# Side-chain changes in a minibinder against a Balneolaceae cytochrome c domain protein

The target is a cytochrome c domain-containing protein from Balneolaceae.

Target sequence: MFDKISPAKTLYLGLTFIFCAFITIQCTTEQPNNDSSASQQEAQKAKEDTPELADAMGQLQTYLHKYALAVEAKNHELATFYFHEVRASSEGIKENIPGYEGYDIERFMTMMFDPAVEPVEKALANKNWDEVRQKTIDLVDSCNSCHNATAHGFVKIKPGFNNNPFNQDFSAPE

Starting binder sequence: SERHEALVEELLGLVAELRRKAAGQPKISKDTAFTLDLFAPDKDASAYTDSQLEILRDEVRKRIAAIDAGTDAEDH

Computed backbone of the complex, before any changes:
Amino acid sequence: MFDKISPAKTLYLGLTFIFCAFITIQCTTEQPNNDSSASQQEAQKAKEDTPELADAMGQLQTYLHKYALAVEAKNHELATFYFHEVRASSEGIKENIPGYEGYDIERFMTMMFDPAVEPVEKALANKNWDEVRQKTIDLVDSCNSCHNATAHGFVKIKPGFNNNPFNQDFSAPE
Amino acid sequence: SERHEALVEELLGLVAELRRKAAGQPKISKDTAFTLDLFAPDKDASAYTDSQLEILRDEVRKRIAAIDAGTDAEDH
Repeated sequence: MFDKISPAKTLYLGLTFIFCAFITIQCTTEQPNNDSSASQQEAQKAKEDTPELADAMGQLQTYLHKYALAVEAKNHELATFYFHEVRASSEGIKENIPGYEGYDIERFMTMMFDPAVEPVEKALANKNWDEVRQKTIDLVDSCNSCHNATAHGFVKIKPGFNNNPFNQDFSAPE
Repeated sequence: SERHEALVEELLGLVAELRRKAAGQPKISKDTAFTLDLFAPDKDASAYTDSQLEILRDEVRKRIAAIDAGTDAEDH
């Protein structure tokens, strides 16, 4: 006998859900300028300092693409620079966006992404371009494995070694 | 491929070992619990690439080693 929740209880749950959504919107659109409490300012600042996961992944993707273009061009200085930005972006996601929809993003990245980073760094340090290319493919696989494991398998990243959509010259110096 | 299937079988065998060892512990780390959930029976390990299967195998081995060394409960 699966029982009926009373009408008041059902309405209460529905109002609570809508109220939480309205509170979130009101917190972003109605900012009193009084300092009734420092916790209001801290909560607003924390929200402003925590980028949405999609925007942060877009930044990571952009750096990864530019890194891959530098790898294809065998531009070691530029590849090293952009790989540093890839790492910094990934660390920022773990620090600022540790969870999403019940998924522990920090642990997913620590377990699936981080172990693929070191082989790239070693190959870059050795200037072994064939290995750099292969380990970059493996790193991109780690991106897609995490997307699959978090019900986002429709988001599929490619390395982009040969597709330069930027207004930048990636060629190696003489 | 035969290599892919072998990696999947190796990984799932290690996960089964981890699950048995974790069941014998009064407390397991969040990392061990996360690892076991990642490979819950309803998940498809064969969907990973060979390079990812190698990475995940090594991570499962780390969790087994932490339990064997008595250090798992000290991890996060």

All structures here are computed, and each outcome comes from comparing those models rather than from measurement.

1. The first mutant, H76->N, is a far poorer predicted binder than the starting design, which remains the baseline. H76 ends the binder's terminal loop and has no steady contact with the target. With asparagine there, the binder cannot be placed reliably, and the contacts do not explain why.

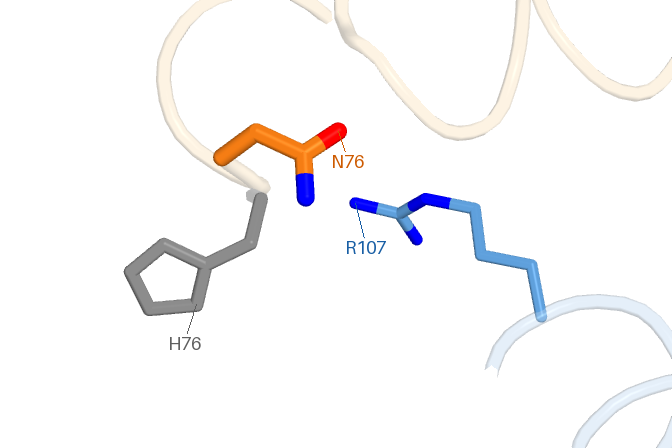
H76->N with target R107, showing the old side chain in gray, the new one in orange and the target in blue. In every panel, a dashed line is a polar contact in that particular model; the description keeps to bonds found in a majority of the models.

2. With T35->L, in helix 2, computed binding goes up, and this mutant becomes the baseline. Both side chains rest against target M111, but leucine is larger and wholly nonpolar, which probably suits methionine better. Binder D31 also gains contact with M111, while binder K30 and L38 stop packing against target R107 and M112, respectively. K30's positive charge now sits near that of R107.

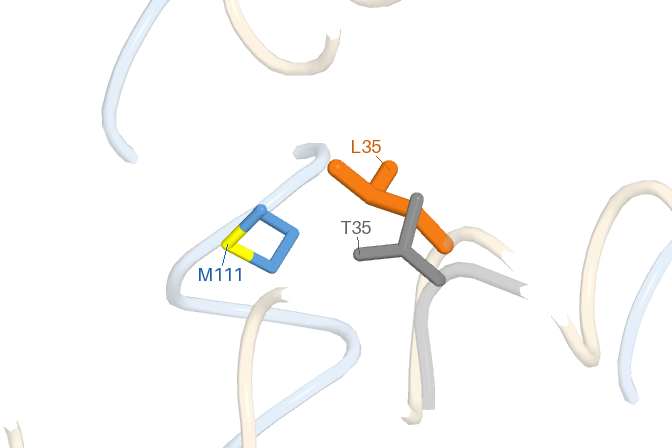
T35->L beside target M111.

3. F34->M, also in helix 2, is predicted to destabilize the complex greatly. The phenylalanine lies against target R107, F108 and M111, whereas the methionine mutant has no dependable placement. A flexible chain may be a poor substitute for a flat, rigid ring on this patch.

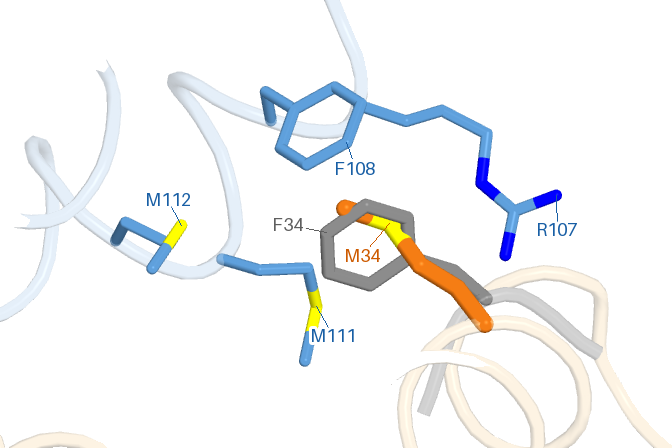
F34->M with target R107, F108, M111 and M112.

4. F34->W ranks about level with the baseline, so F34 stays. Tryptophan keeps the contacts with target R107, F108 and M111 and reaches M112, which binder L38 and L56 now touch too. The site seems to have room for a larger aromatic ring, although the added contact brings no predicted benefit.

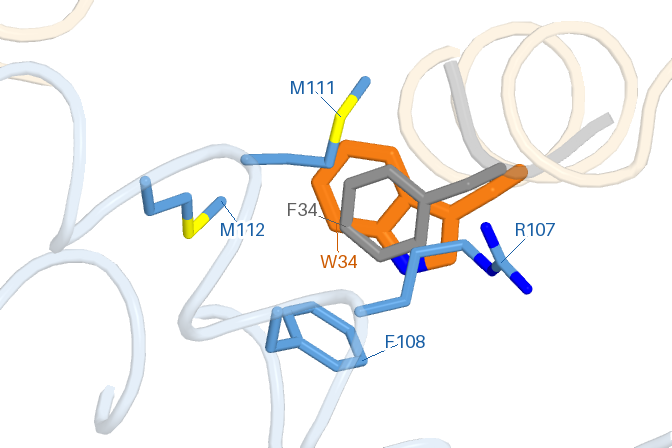
F34->W with target R107, F108, M111 and M112.

5. Q52->P, in helix 3, leaves computed binding essentially unchanged and is not kept. Glutamine lies against target S142 and S145, and proline against D141 and S145, while binder T49 loses its contact with D141. Proline usually disrupts helices, but it may be tolerated here because it sits near the start of one.

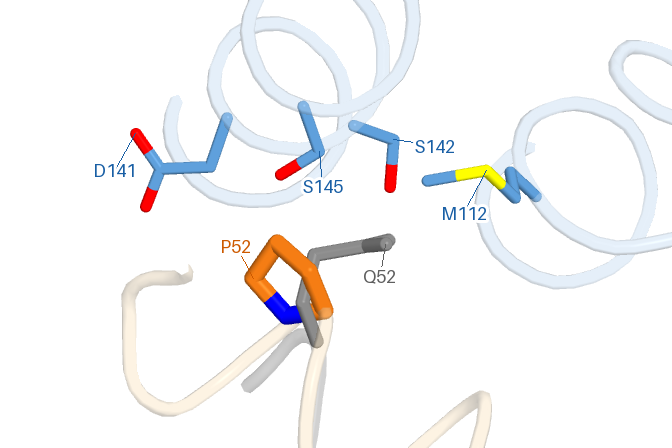
Q52->P among target M112, D141, S142 and S145.

6. The double mutant D31->K/I55->Q is predicted to bind much worse. In helix 2, lysine still touches target M111 but loses the salt bridge that aspartate makes with target R107. In helix 3, isoleucine's contact with target P115 and A116 gives way to a glutamine that only grazes M112 and A116. Either a positive charge near arginine or a polar group on a nonpolar patch could be responsible, and this mutant cannot separate them.

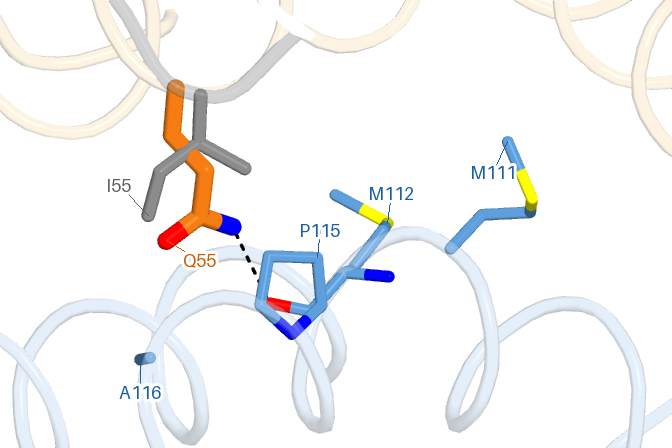
I55->Q with target M111, M112, P115 and A116.

7. E59->Y, in helix 3, makes little difference to predicted binding, and the baseline stands. Tyrosine keeps the contact with target M111 and adds a hydrogen bond to the backbone of target T110. Binder K30 and L38 gain packing too, but S51 loses target D138 and I55 loses target A116, so gains and losses may cancel.

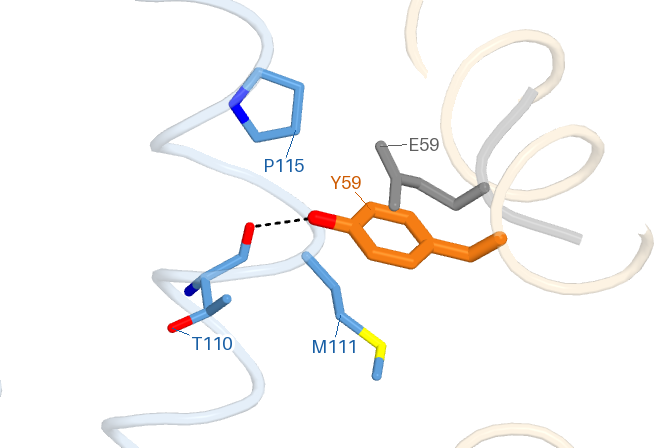
E59->Y near target T110, M111 and P115.

8. With E59->L, the design ranks about the same as the baseline and is not carried forward. Leucine touches target M111 as glutamate does, while binder K30 gains packing against target R107 and I55 loses target A116. Charged, aromatic and aliphatic side chains fare alike at position 59, which suggests that this contact contributes little.

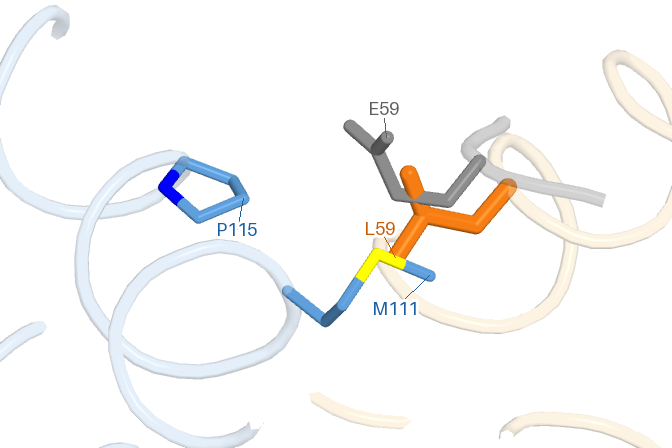
E59->L near target M111 and P115.

9. T49->N, in the loop before helix 3, is predicted to bind about as well as the baseline, which keeps T49. Asparagine forms a hydrogen bond to target D141, where threonine simply packs. Binder Q52 adds hydrogen bonds to target S142 and the D138 backbone, while binder S51 and I55 lose contacts. Exposed hydrogen bonds compete with water, which may be why these yield no net gain.

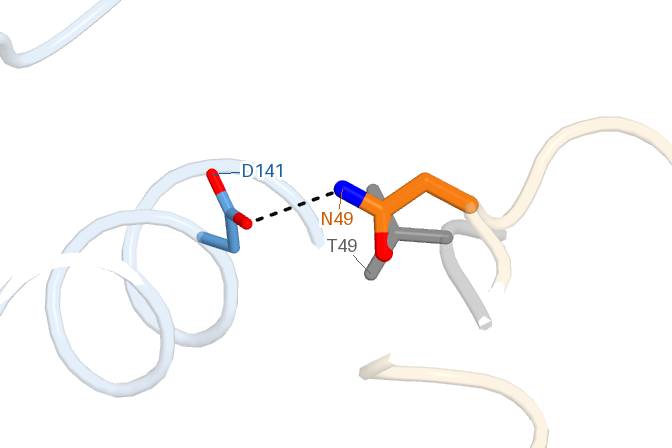
T49->N beside target D141.

10. F34->Y sends computed binding sharply down. Phenylalanine's contacts with target R107, F108 and M111 give way to a model with no trustworthy binding arrangement. Since tryptophan is tolerated, size alone is an unlikely cause. The added hydroxyl may land where it clashes or finds no hydrogen-bond partner.

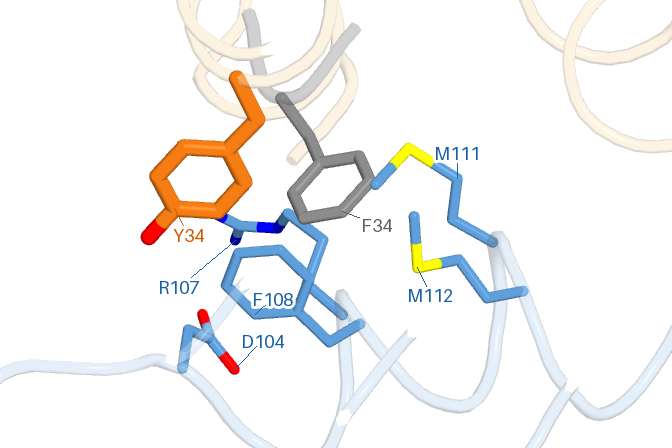
F34->Y with target D104, R107, F108, M111 and M112.

11. T49->P is predicted to stabilize the complex, and it joins L35 in the baseline. Proline rests on target D141 as threonine does, while binder S51 gains a hydrogen bond to D141 and Q52 gains contact with target M112. Because proline restricts the backbone, a plausible reading is that it steadies the loop and positions the start of helix 3.

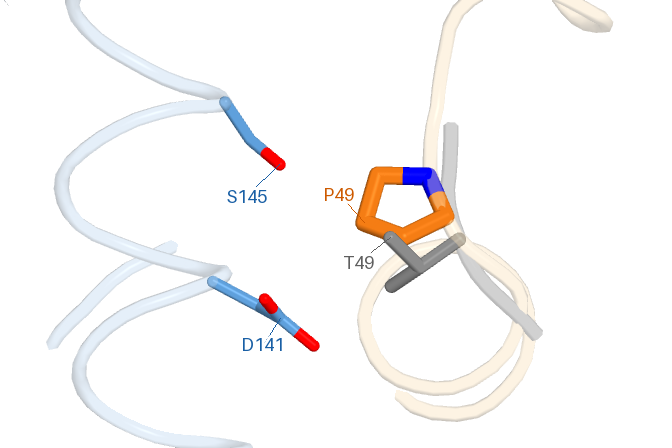
T49->P with target D141 and S145.

12. D31->W ranks about even with the new baseline and is not adopted. The salt bridge to target R107 disappears, and tryptophan instead lies across target R107, T110 and M111. The bridge therefore appears replaceable, at least when a broad ring supplies packing in its place.

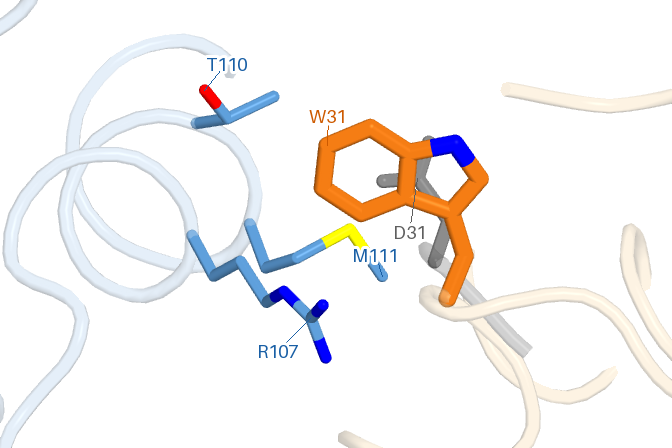
D31->W with target R107, T110 and M111.

13. Q52->M/I55->E, both in helix 3, gives a much poorer predicted binder. Methionine keeps glutamine's contacts with target M112, S142 and S145 but loses its hydrogen bond to the M112 backbone, and binder S51 loses its bond to target D141. Glutamate still meets target P115 and A116, placing a charge against nonpolar side chains. Both double mutants that make position 55 polar rank far lower, which points toward I55, although neither isolates it.

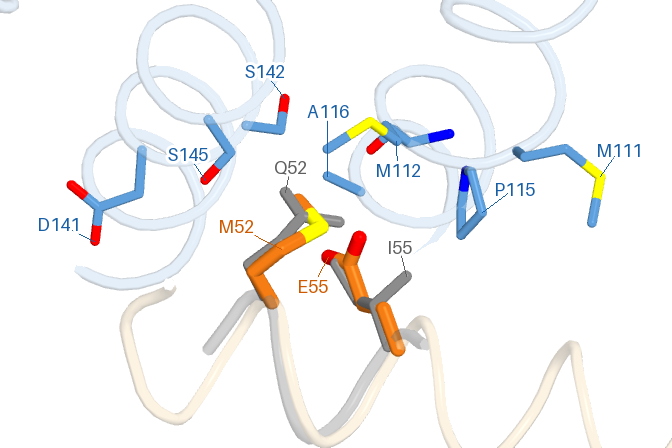
Q52->M/I55->E with target M111, M112, P115, A116, D141, S142 and S145.

14. S51->H, early in helix 3, is predicted to bind worse. Histidine keeps serine's contact with target D138 but lacks its hydrogen bond to target D141. The lost bond need not be the cause, since a bulky ring may simply fit less well beside these aspartates.

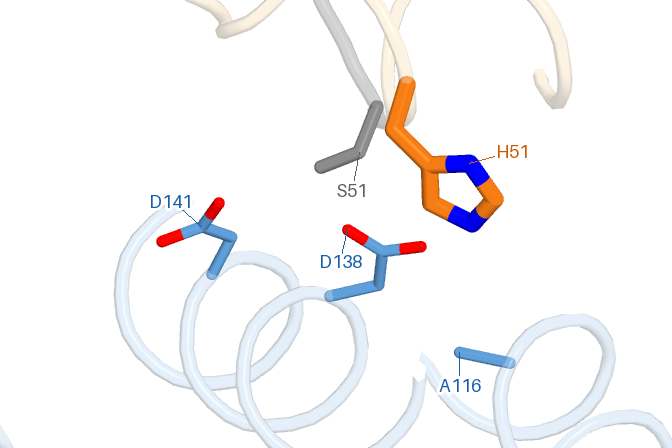
S51->H with target A116, D138 and D141.

15. Computed binding holds about steady with Y48->L, and the baseline keeps its tyrosine. In the loop before helix 3, that ring lies against target M112 and S145, which the shorter leucine hardly reaches. Binder S51 also loses its hydrogen bond to target D141, so neither that bond nor the ring's packing seems essential.

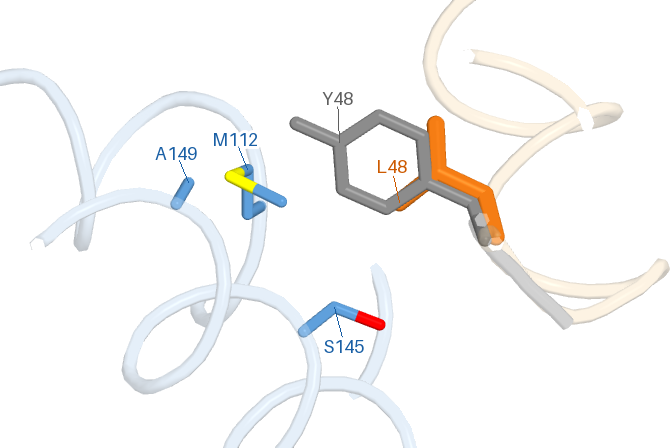
Y48->L with target M112, S145 and A149.

16. E59->A/H76->N ranks higher and becomes the baseline. Alanine only brushes target M111, where glutamate packs, and the terminal asparagine makes slight contact with target R107, where histidine has no steady partner. Binder S51's hydrogen bond to target D141 is lost. These contacts do not explain the gain, and neither change can take the credit alone. H76->N by itself ranks far lower in the starting design, so its effect apparently depends on the rest of the sequence.

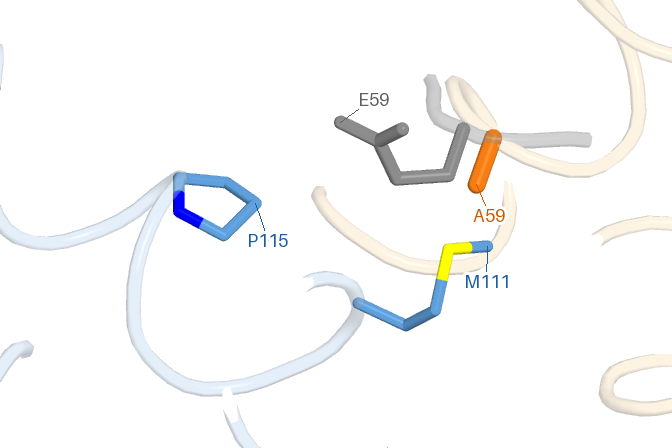
E59->A near target M111 and P115.

17. K30->R, in helix 2, is predicted to leave the complex about as stable, so K30 is retained. Arginine forms new salt bridges with target D104 and E106 but, like lysine, sits close to the positive target R107. That repulsion and the cost of shedding water may limit what the bridges add.

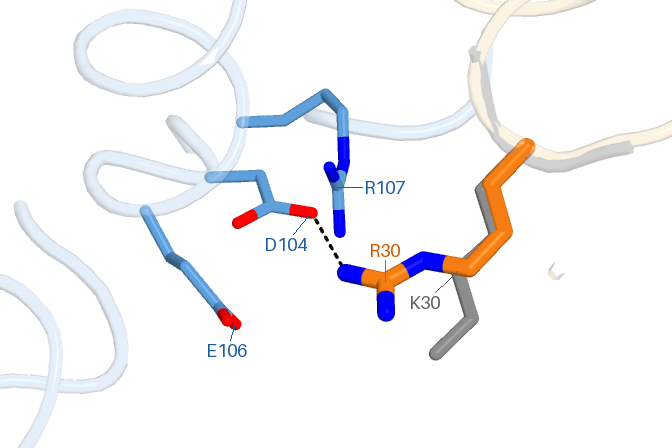
K30->R with target D104, E106 and R107.

The best design overall is mutant 16, which carries T35->L/T49->P/E59->A/H76->N. It is predicted to bind far better than the starting design, and its interface is modelled with confidence.

Final binder sequence: SERHEALVEELLGLVAELRRKAAGQPKISKDTAFLLDLFAPDKDASAYPDSQLEILRDAVRKRIAAIDAGTDAEDN

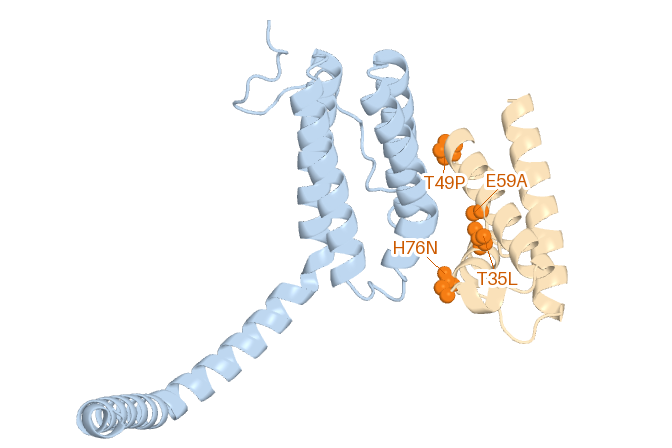
The whole final complex, with the target in pale blue, the binder in pale orange and the side chains that differ from the start as orange spheres.

The predictions favor a binder that covers the target's R107, F108, M111 and M112 patch with nonpolar side chains from helix 2. Binder position 34 calls for phenylalanine or tryptophan, with methionine and tyrosine to be avoided, and position 35 does better with leucine than threonine. Position 31 can meet target R107 through either an aspartate salt bridge or tryptophan packing.

Around helix 3, the predictions favor proline at binder position 49 against target D141, and a small serine rather than histidine at 51. Isoleucine is the safest choice at 55, over target P115 and A116, while position 52 accepts glutamine or, in the one background tested, proline. Polar residues at 55, lysine at 31 and methionine at 52 are best avoided, though the evidence comes only from paired changes. Likewise, A59 and N76 are supported only as a pair. Extra hydrogen bonds or salt bridges from binder positions 30, 49 and 59 bring no predicted gain, which suggests that nonpolar fit and a steady backbone matter more on this surface.